# An antibody Fv against a Labrys Hpt domain

The binder covers a largely helical surface of an Hpt domain-containing protein from Labrys, where arginines lie among acidic and hydrophobic side chains. All structures and effects on binding here are a prediction model's presumably reasonable guesses, not measurements.

Target sequence: MACCTRRPAAIGCSRFFPIKEASITEDPIARLRLRFVDRARDQLDALRTLAKDLATSTREDHADLVRIAHSLSGASGTFGFPEVSRCAFELETALTTPDGADPAAIRRHLAVLITELEAALG

Starting design: VH: QVQLVQSGAEVKKPGASVKVSCKASGYTFTGYDIHWVRQAPGQGLEWMGYIDPRLRIIKYNEKFKGKATMTSDTSASTAYMELSSLRSDDTAVYYCARDESEDFDGLAYWGQGTTVTVSS VL: DIVMTQSPSTLSASVGDRVTITCKASQSILNMLAWYQQKPGKAPKLLISDANKLQSGVPSRFSGSGSGTEFTLTISSLQPDDFATYFCQQYKHRPLTFGQGTKLEIK

In silico complex, binder last:
């Protein structure tokens, strides 16, 4: 929910790749992207821990995964990471399916999201 | 009137643990990170890490991994920090603090501090 | 870790003086620097964010400047309430780090 309530100006801005260090203090969206990247690295670490726990457990409570996936899905595209956003959306969808979550699908979608984050945050 | 109210001073023996609380009011608790900062007697400030109570994400300063454990209870609008295996050099004032905004403009709101004294 | 080095460590001054405290970062932090004031027995108080943005309720005699690796806090006309310890803090990179502090004492 917090990512969905971020300021509209950040959502309406064009994405710029690559971002040079010198342009960051002159471009408000570039600065917000730096803060997003720092937070995304923390989320990646959390996802890696959850992936390890998922592999060794039959837990059916995925609330932490849903919260992180929802946050990344809502914010990543705005800050120039559309593939992360898509992968996060697919994971969230798999986790919240009305028929019950398929553990194998969850593990697969989580692995894909982690791979995309590792590539994006490099 | 954002407020962060911390639990009272603690005197502990080496090897014990302590859990400091930080009760938030005057704002939506899940909307902002809670940071923890320590200050040893006569010393400067050290950032210990933060907890994001919405995403339940925690980032520790590497220096305090294994020493500190951060948690939160959203129903009580309260953040906690537990220090384990206390030693005399853990004697310090421990502060909780909140960002000015979601975009990190410094730590605008601080608890009053909790003095933890570790002595034999 | 980004090391923040303040100078001087202690500064003696009189009411009415103009004082300047310097903070140096070990690598560029752009403008991502805050200044705090701390009085004995009290929590730090945020004075300035983003190197030069004065916080609400902070007297206009406080100002900040700098970018990159060198920053200054200036008090244009020192008042009795300003005798305290001052800390800079960077928030560009994790871990967040503070300068060691500058104690501003009455002469």
């Amino acid at each position: 929910m917090a990512c969905c309530t971020r300021r509209p100006a950040a959502i309406g801005c064009s994405r710029f790749f690559p971002i040079k260090e010198a342009s960051i203090t002159e471009d408000p969206i570039a600065r917000l992207r730096l803060r997003f990247v720092d937070r995304a690295r923390d989320q990646l670490d959390a996802l890696r821990t959850l992936a390890k726990d998922l592999a060794t457990s039959t837990r059916e409570d995925h609330a932490d995964l849903v919260r992180i996936a929802h946050s990344l899905s809502g914010a990543s595209g705005t800050f120039g990471f559309p593939e992360v956003s898509r992968c996060a959306f697919e994971l969230e969808t798999a986790l919240t399916t009305p028929d019950g979550a398929d553990p194998a699908a969850i593990r697969r979608h989580l692995a894909v999201l982690i791979t995309e984050l590792e590539a994006a945050l490099g | 009137q954002v407020q962060l109210v911390q639990s009272g001073a603690e005197v502990k023996k080496p090897g014990a643990s302590v859990k400091v609380s930080c009760k938030a009011s005057g704002y939506t608790f899940t909307g902002y990170d809670i940071h923890w900062v320590r200050q040893a007697p006569g010393q400067g400030l050290e950032w210990m890490g933060y907890i994001d109570p919405r995403l339940r994400i925690i980032k520790y300063n590497e220096k305090f991994k294994g020493k500190a454990t951060m948690t939160s209870d959203t129903s009580a609008s309260t953040a906690y920090m537990e220090l384990s295996s206390l030693r005399s050099d853990d004697t310090a004032v421990y502060y909780c603090a909140r960002d000015e905004s979601e975009d990190f403009d410094g730590l605008a709101y601080w608890g009053q501090g909790t003095t933890v004294t570790v002595s034999s | 870790d980004i090391v923040m080095t303040q100078s001087p460590s202690t500064l003696s001054a009189s009411v009415g003086d103009r004082v300047t405290i310097t903070c140096k970062a070990s690598q560029s932090i752009l403008n991502m620097l805050a200044w705090y004031q701390q009085k004995p027995g009290k929590a730090p108080k945020l004075l300035i964010s983003d190197a030069n943005k004065l916080q609400s309720g902070v007297p206009s005699r406080f100002s900040g400047s700098g970018s990159g690796t060198e920053f200054t806090l200036t008090i244009s006309s020192l008042q009795p309430d300003d005798f305290a310890t001052y800390f800079c803090q960077q928030y560009k990179h994790r871990p967040l780090t503070f300068g060691q502090g500058t104690k501003l004492e009455i002469k």

Binder residues are marked HC (heavy chain) or LC (light chain) and numbered sequentially along each chain; unmarked residues belong to the target. Each variant is made from, and compared with, the best design so far, called the incumbent.

## The CDR3 loops and their neighbors

Q: What comes of HC R to K at position 56 with LC K to F at position 92?

A: HC R56 sits near the like-charged R67, and LC K92 forms a salt bridge with E21. The variant ranks lower. HC K56 grazes D64 and R67, LC F92 rests against L34, and LC S28 gains a hydrogen bond to E21. Losing the salt bridge may outweigh these gains.

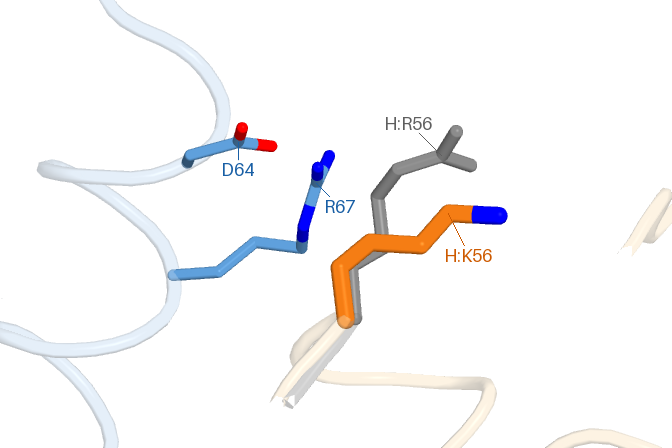
HC R to K at position 56 near D64 and R67, with the old side chain gray, the new one orange and target residues blue. The close-ups each come from a single predicted structure, whose polar contacts are dashed; the discussion ignores those that don't recur across predictions.

Q: How about HC D to E at position 99, HC F to G at position 104 and LC K to R at position 92?

A: HC D99 has no steady contact, HC F104 makes a backbone hydrogen bond with R35, and LC K92 pairs with E21. The combination is predicted to be advantageous and becomes the incumbent. HC E99 just reaches R35, HC G104 keeps the backbone bond, and LC R92 lies against L34 while bridging to D38. Arginine plausibly suits these adjacent hydrophobic and acidic residues, though no single edit can take the credit.

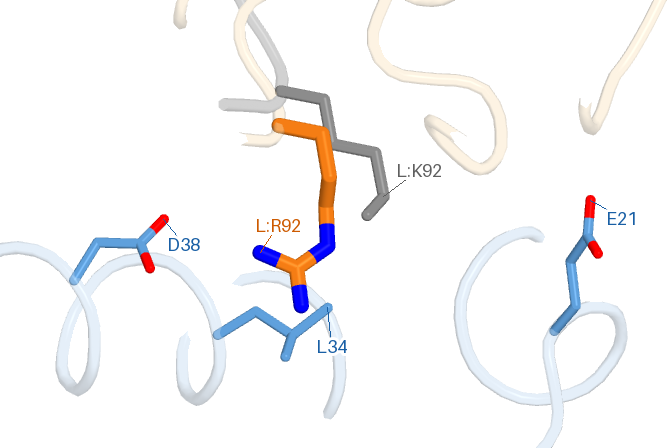
LC K to R at position 92, with E21, L34 and D38.

## The light-chain side, with accompanying HC positions

Q: What follows from HC K to H at position 59 and LC M to D at position 32?

A: HC K59 leans on D42, and LC M32 on R31. The variant ranks far lower, and the model cannot place it reliably. With its contacts unknown, one guess is that a short acid replaces methionine's packing poorly, even beside an arginine.

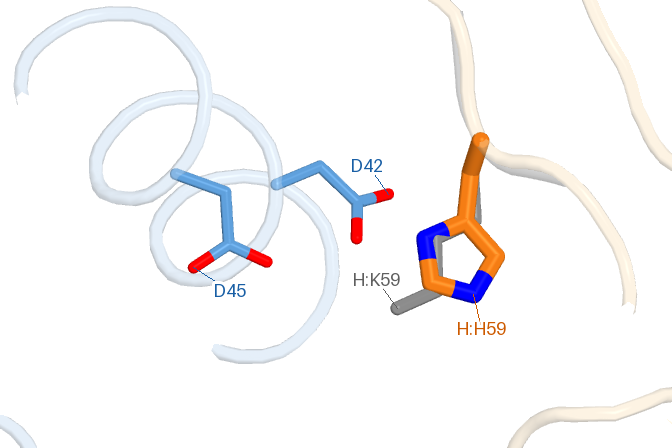
HC K to H at position 59 near D42 and D45, with the variant laid onto the incumbent's pose.

Q: What about HC E to Q at position 99, LC L to P at position 30 and LC D to T at position 50?

A: HC E99 brushes R35, LC L30 contacts E21 and I24, and LC D50 forms a salt bridge with R31. The set is computed to be unfavorable. LC P30 keeps both neighbors, but HC Q99 has no lasting contact and LC T50 only skims R31. Removing acids that face arginines is the likely cost.

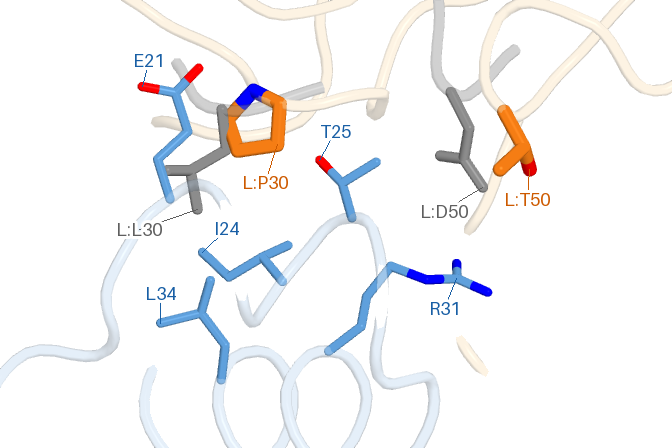
LC L to P at position 30 and D to T at position 50, with E21, I24 and R31.

Q: How do HC G to D at position 104, LC L to I at position 30 and LC R to Y at position 92 fare?

A: HC G104 has the backbone bond with R35, LC L30 meets E21 and I24, and LC R92 engages L34 and D38. This variant ranks lower. HC D104 and LC I30 make only glancing contacts. LC Y92 stays against L34, joined by LC M32, but the D38 salt bridge disappears, as does one between HC R56 and D64. Several losses probably add up.

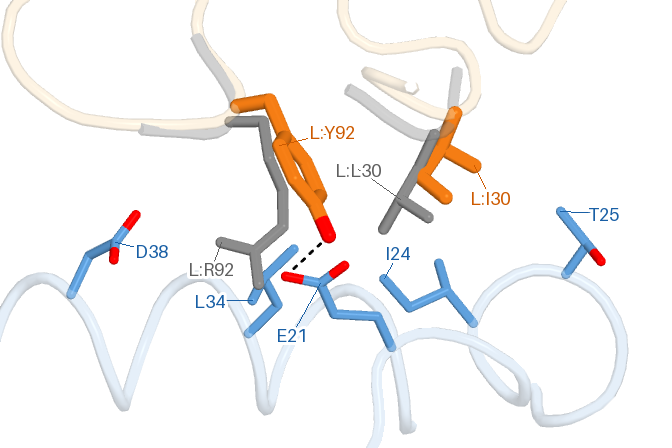
LC L to I at position 30 and R to Y at position 92, with E21, I24, L34 and D38.

Q: What happens with LC N to Q at position 31 and LC M to E at position 32?

A: LC N31 touches T25 and hydrogen-bonds to R31, which LC M32 also contacts. The pair is predicted to be very damaging. LC Q31 preserves its contacts, whereas LC E32 leaves R31 and merely grazes R35. Salt bridges from HC D105 to R31 and HC R56 to D64 vanish. Both variants with an acid at LC position 32 fare badly, suggesting that R31 needs nonpolar support there.

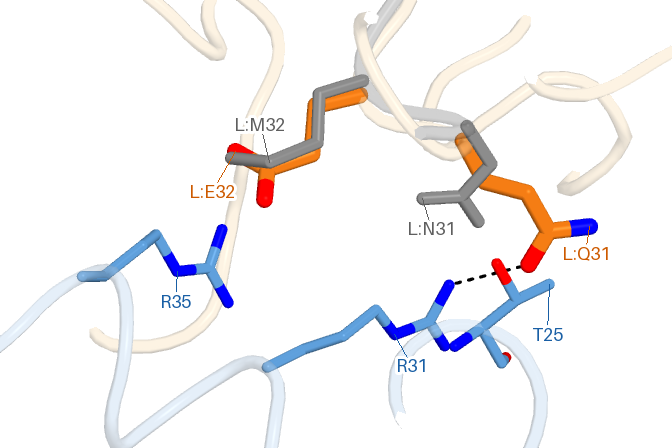
LC N to Q at position 31 and M to E at position 32, with T25, R31 and R35.

## CDR-H2 and the surface around D42

Q: What is the effect of HC Y to F at position 50, HC I to T at position 57 and HC E to R at position 99?

A: HC Y50 hydrogen-bonds to D42, HC I57 nestles against D42, Q43 and I68, and HC E99 brushes R35. The result is computed to be strongly unfavorable. HC F50 lacks the bonding hydroxyl, HC T57 only skims A46 and I68, and HC R99 brings positive charge near R39. The lost bond, looser packing and repulsion may all contribute.

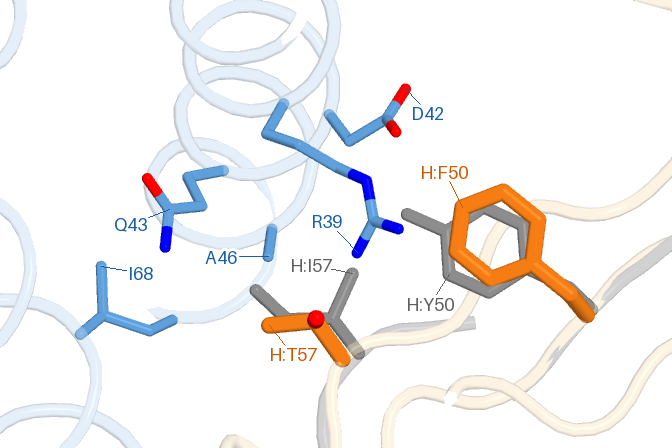
HC I to T at position 57 and Y to F at position 50, with R39, D42, Q43 and I68.

Q: And HC I to V at position 57 with HC I to K at position 58?

A: HC I57 contacts D42, Q43 and I68, while HC I58 has no steady target partner. The variant ranks higher and becomes the incumbent. HC V57 keeps the same neighbors, and HC K58 makes no lasting contact. Elsewhere, HC D33 gains a salt bridge with R35 and HC L55 reaches I68. The loop may settle more snugly, through either edit or both.

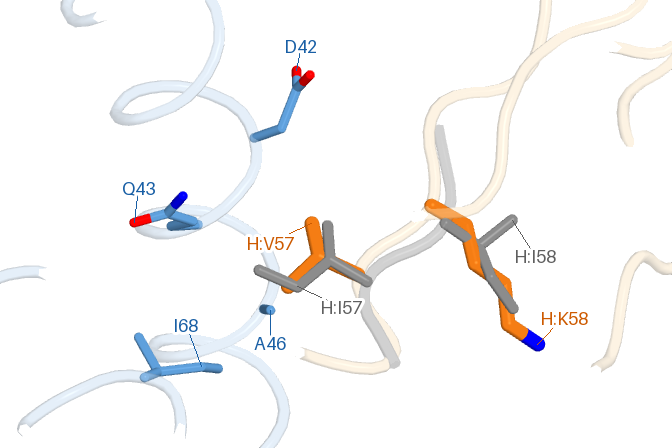
HC I to V at position 57 and I to K at position 58, with D42, Q43 and I68.

## The flanks near I24 and R67

Q: What do LC L to K at position 30 and LC D to N at position 50 do?

A: LC L30 lies against E21 and I24, and LC D50 pairs with R31. The edits are predicted to be severely damaging, and no dependable binding geometry emerges. Adding a positive charge while removing an acid plausibly suits this arginine-rich surface poorly.

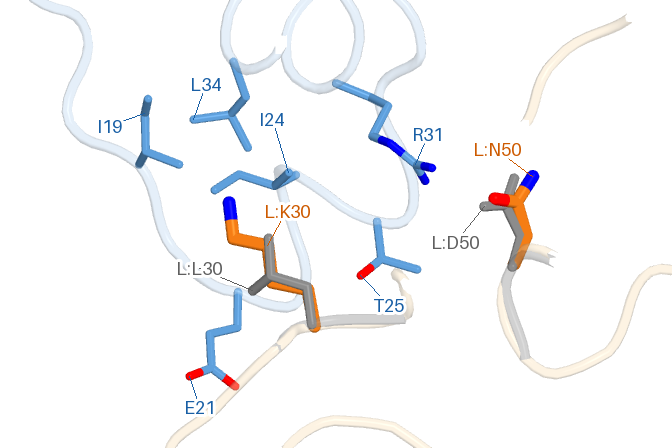
LC L to K at position 30 and D to N at position 50 near E21, I24 and R31, with the variant laid onto the incumbent's pose.

Q: How about HC L to M at position 55 and LC R to Y at position 92?

A: HC L55 fits among Q43, R67, I68 and S71, and LC R92 spans L34 and D38. The variant ranks far lower. HC M55 retains only R67 and S71, and LC Y92 only L34. HC D105 loses R31 and LC L30 loses E21, although HC Y50 gains packing and a hydrogen bond with R39. Thinner contact on both chains is the likely explanation.

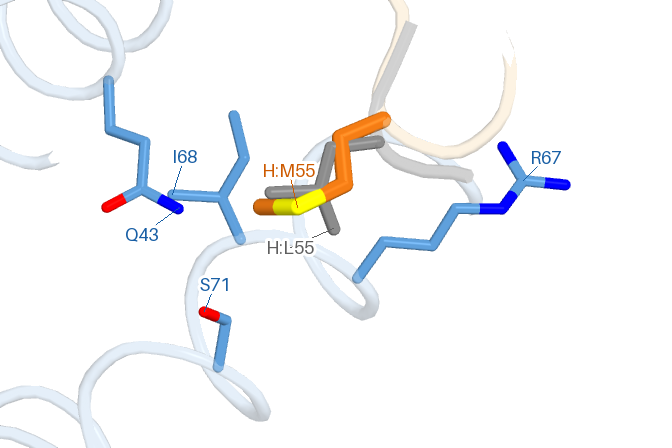
HC L to M at position 55, with Q43, R67, I68 and S71.

## The loops around R35 and the acidic patches

Q: What comes of HC E to D at position 102 and LC L to D at position 30?

A: HC E102 makes a backbone hydrogen bond with R35, and LC L30 touches E21 and I24. The pair is predicted to be tolerated, with no gain, so the incumbent stays. HC D102 keeps the bond and LC D30 still meets I24, which may suffice. LC N31 loses its hydrogen bond to R31 and LC R92 its bridge to D38, at no evident net cost.

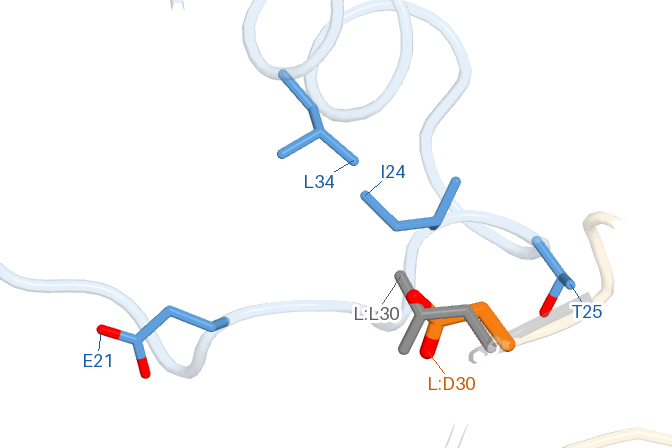
LC L to D at position 30, with E21, I24, T25 and L34.

Q: What if LC L to D at position 30 comes with HC R to D at position 54 and LC R to S at position 94?

A: LC L30 contacts E21 and I24, HC R54 has a backbone hydrogen bond with R67, and LC R94 bridges to D42. This set is computed to be highly unfavorable, and its placement is too uncertain to read contacts. Since LC D30 is tolerated in the previous variant, suspicion falls on replacing one or both arginines.

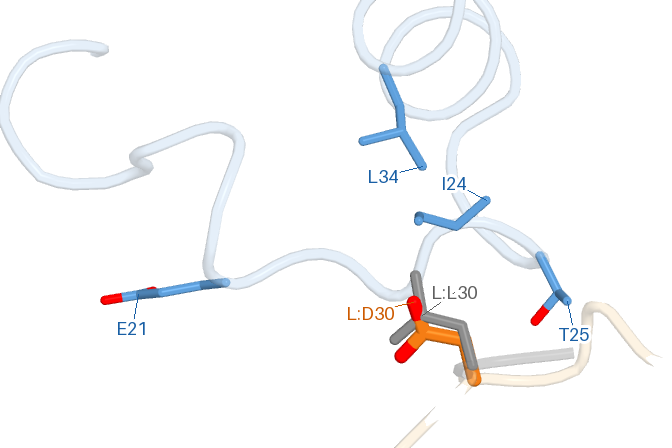
LC L to D at position 30 in this variant, near E21, I24, T25 and L34.

Q: How do HC G to R at position 104 and LC Y to F at position 91 fare?

A: In the incumbent, HC G104 only grazes R35 and LC Y91 only grazes R31. The variant ranks about level and is not carried forward. Neither new side chain holds a target contact, which may explain the tolerance. HC E102 gains packing against R35, while LC M32 loses R31 and LC R92 loses its D38 bridge.

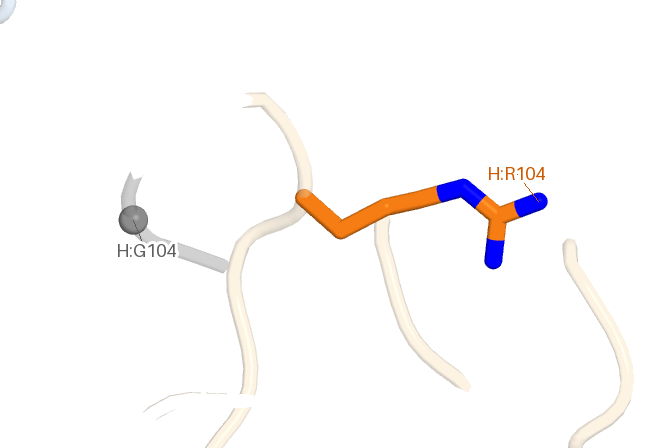
HC G to R at position 104, with the old binder laid onto the new pose and no target residue close enough to draw.

Q: What follows from HC E to K at position 102, LC S to L at position 28 and LC R to G at position 92?

A: HC E102 has its backbone bond with R35, LC S28 hydrogen-bonds to E21, and LC R92 engages L34 and D38. The combination is predicted to be very damaging. HC K102 and LC L28 lose steady contact, and LC G92 scarcely reaches D38. HC D33 and HC E99 lose their R35 bridges and HC L55 loses Q43, though HC Y50 picks up R39. Lysine may disrupt the acids around R35, compounding the LC losses.

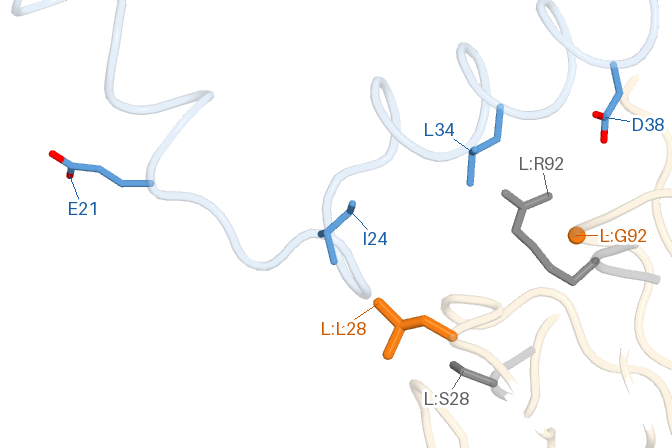
LC R to G at position 92 and S to L at position 28, with E21, I24, L34 and D38.

## The whole interface

The best design carries HC V57, HC K58, HC E99, HC G104 and LC R92. It ranks far higher than the start, and its interface is predicted with confidence.

Final design: VH: QVQLVQSGAEVKKPGASVKVSCKASGYTFTGYDIHWVRQAPGQGLEWMGYIDPRLRVKKYNEKFKGKATMTSDTSASTAYMELSSLRSDDTAVYYCAREESEDGDGLAYWGQGTTVTVSS VL: DIVMTQSPSTLSASVGDRVTITCKASQSILNMLAWYQQKPGKAPKLLISDANKLQSGVPSRFSGSGSGTEFTLTISSLQPDDFATYFCQQYRHRPLTFGQGTKLEIK

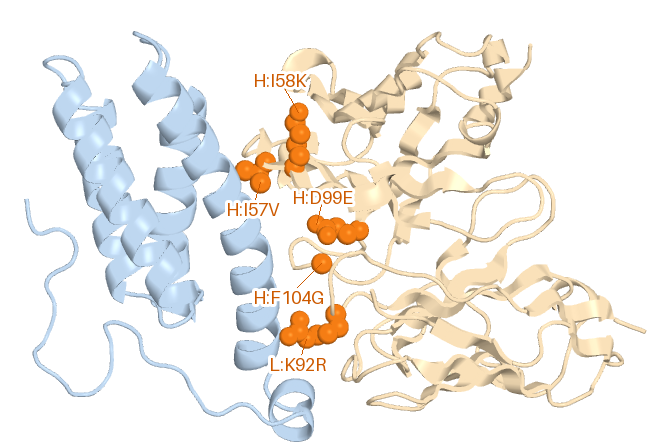
The final complex, with the target pale blue, the binder pale orange and side chains that differ from the start as orange spheres.

Because the edits come in groups, preferences at single positions are inferences. The predictions favor acids facing the target's arginines: HC D33, HC D52 and HC E99 around R35 and R39, and HC D105 and LC D50 at R31. They favor the hydroxyl of HC Y50 and the charge of LC R94 at D42, branched hydrophobic side chains at HC positions 55 and 57 against I68, and methionine at LC position 32. Arginine is preferred at LC position 92, beside L34 and D38, although its salt bridge can lapse without a net penalty.

HC position 104 and LC positions 30 and 91 appear to allow some variety. The predictions argue against acids at LC position 32, neutralizing LC D50, positive charges at HC positions 99 and 102, and aromatic residues or glycine at LC position 92.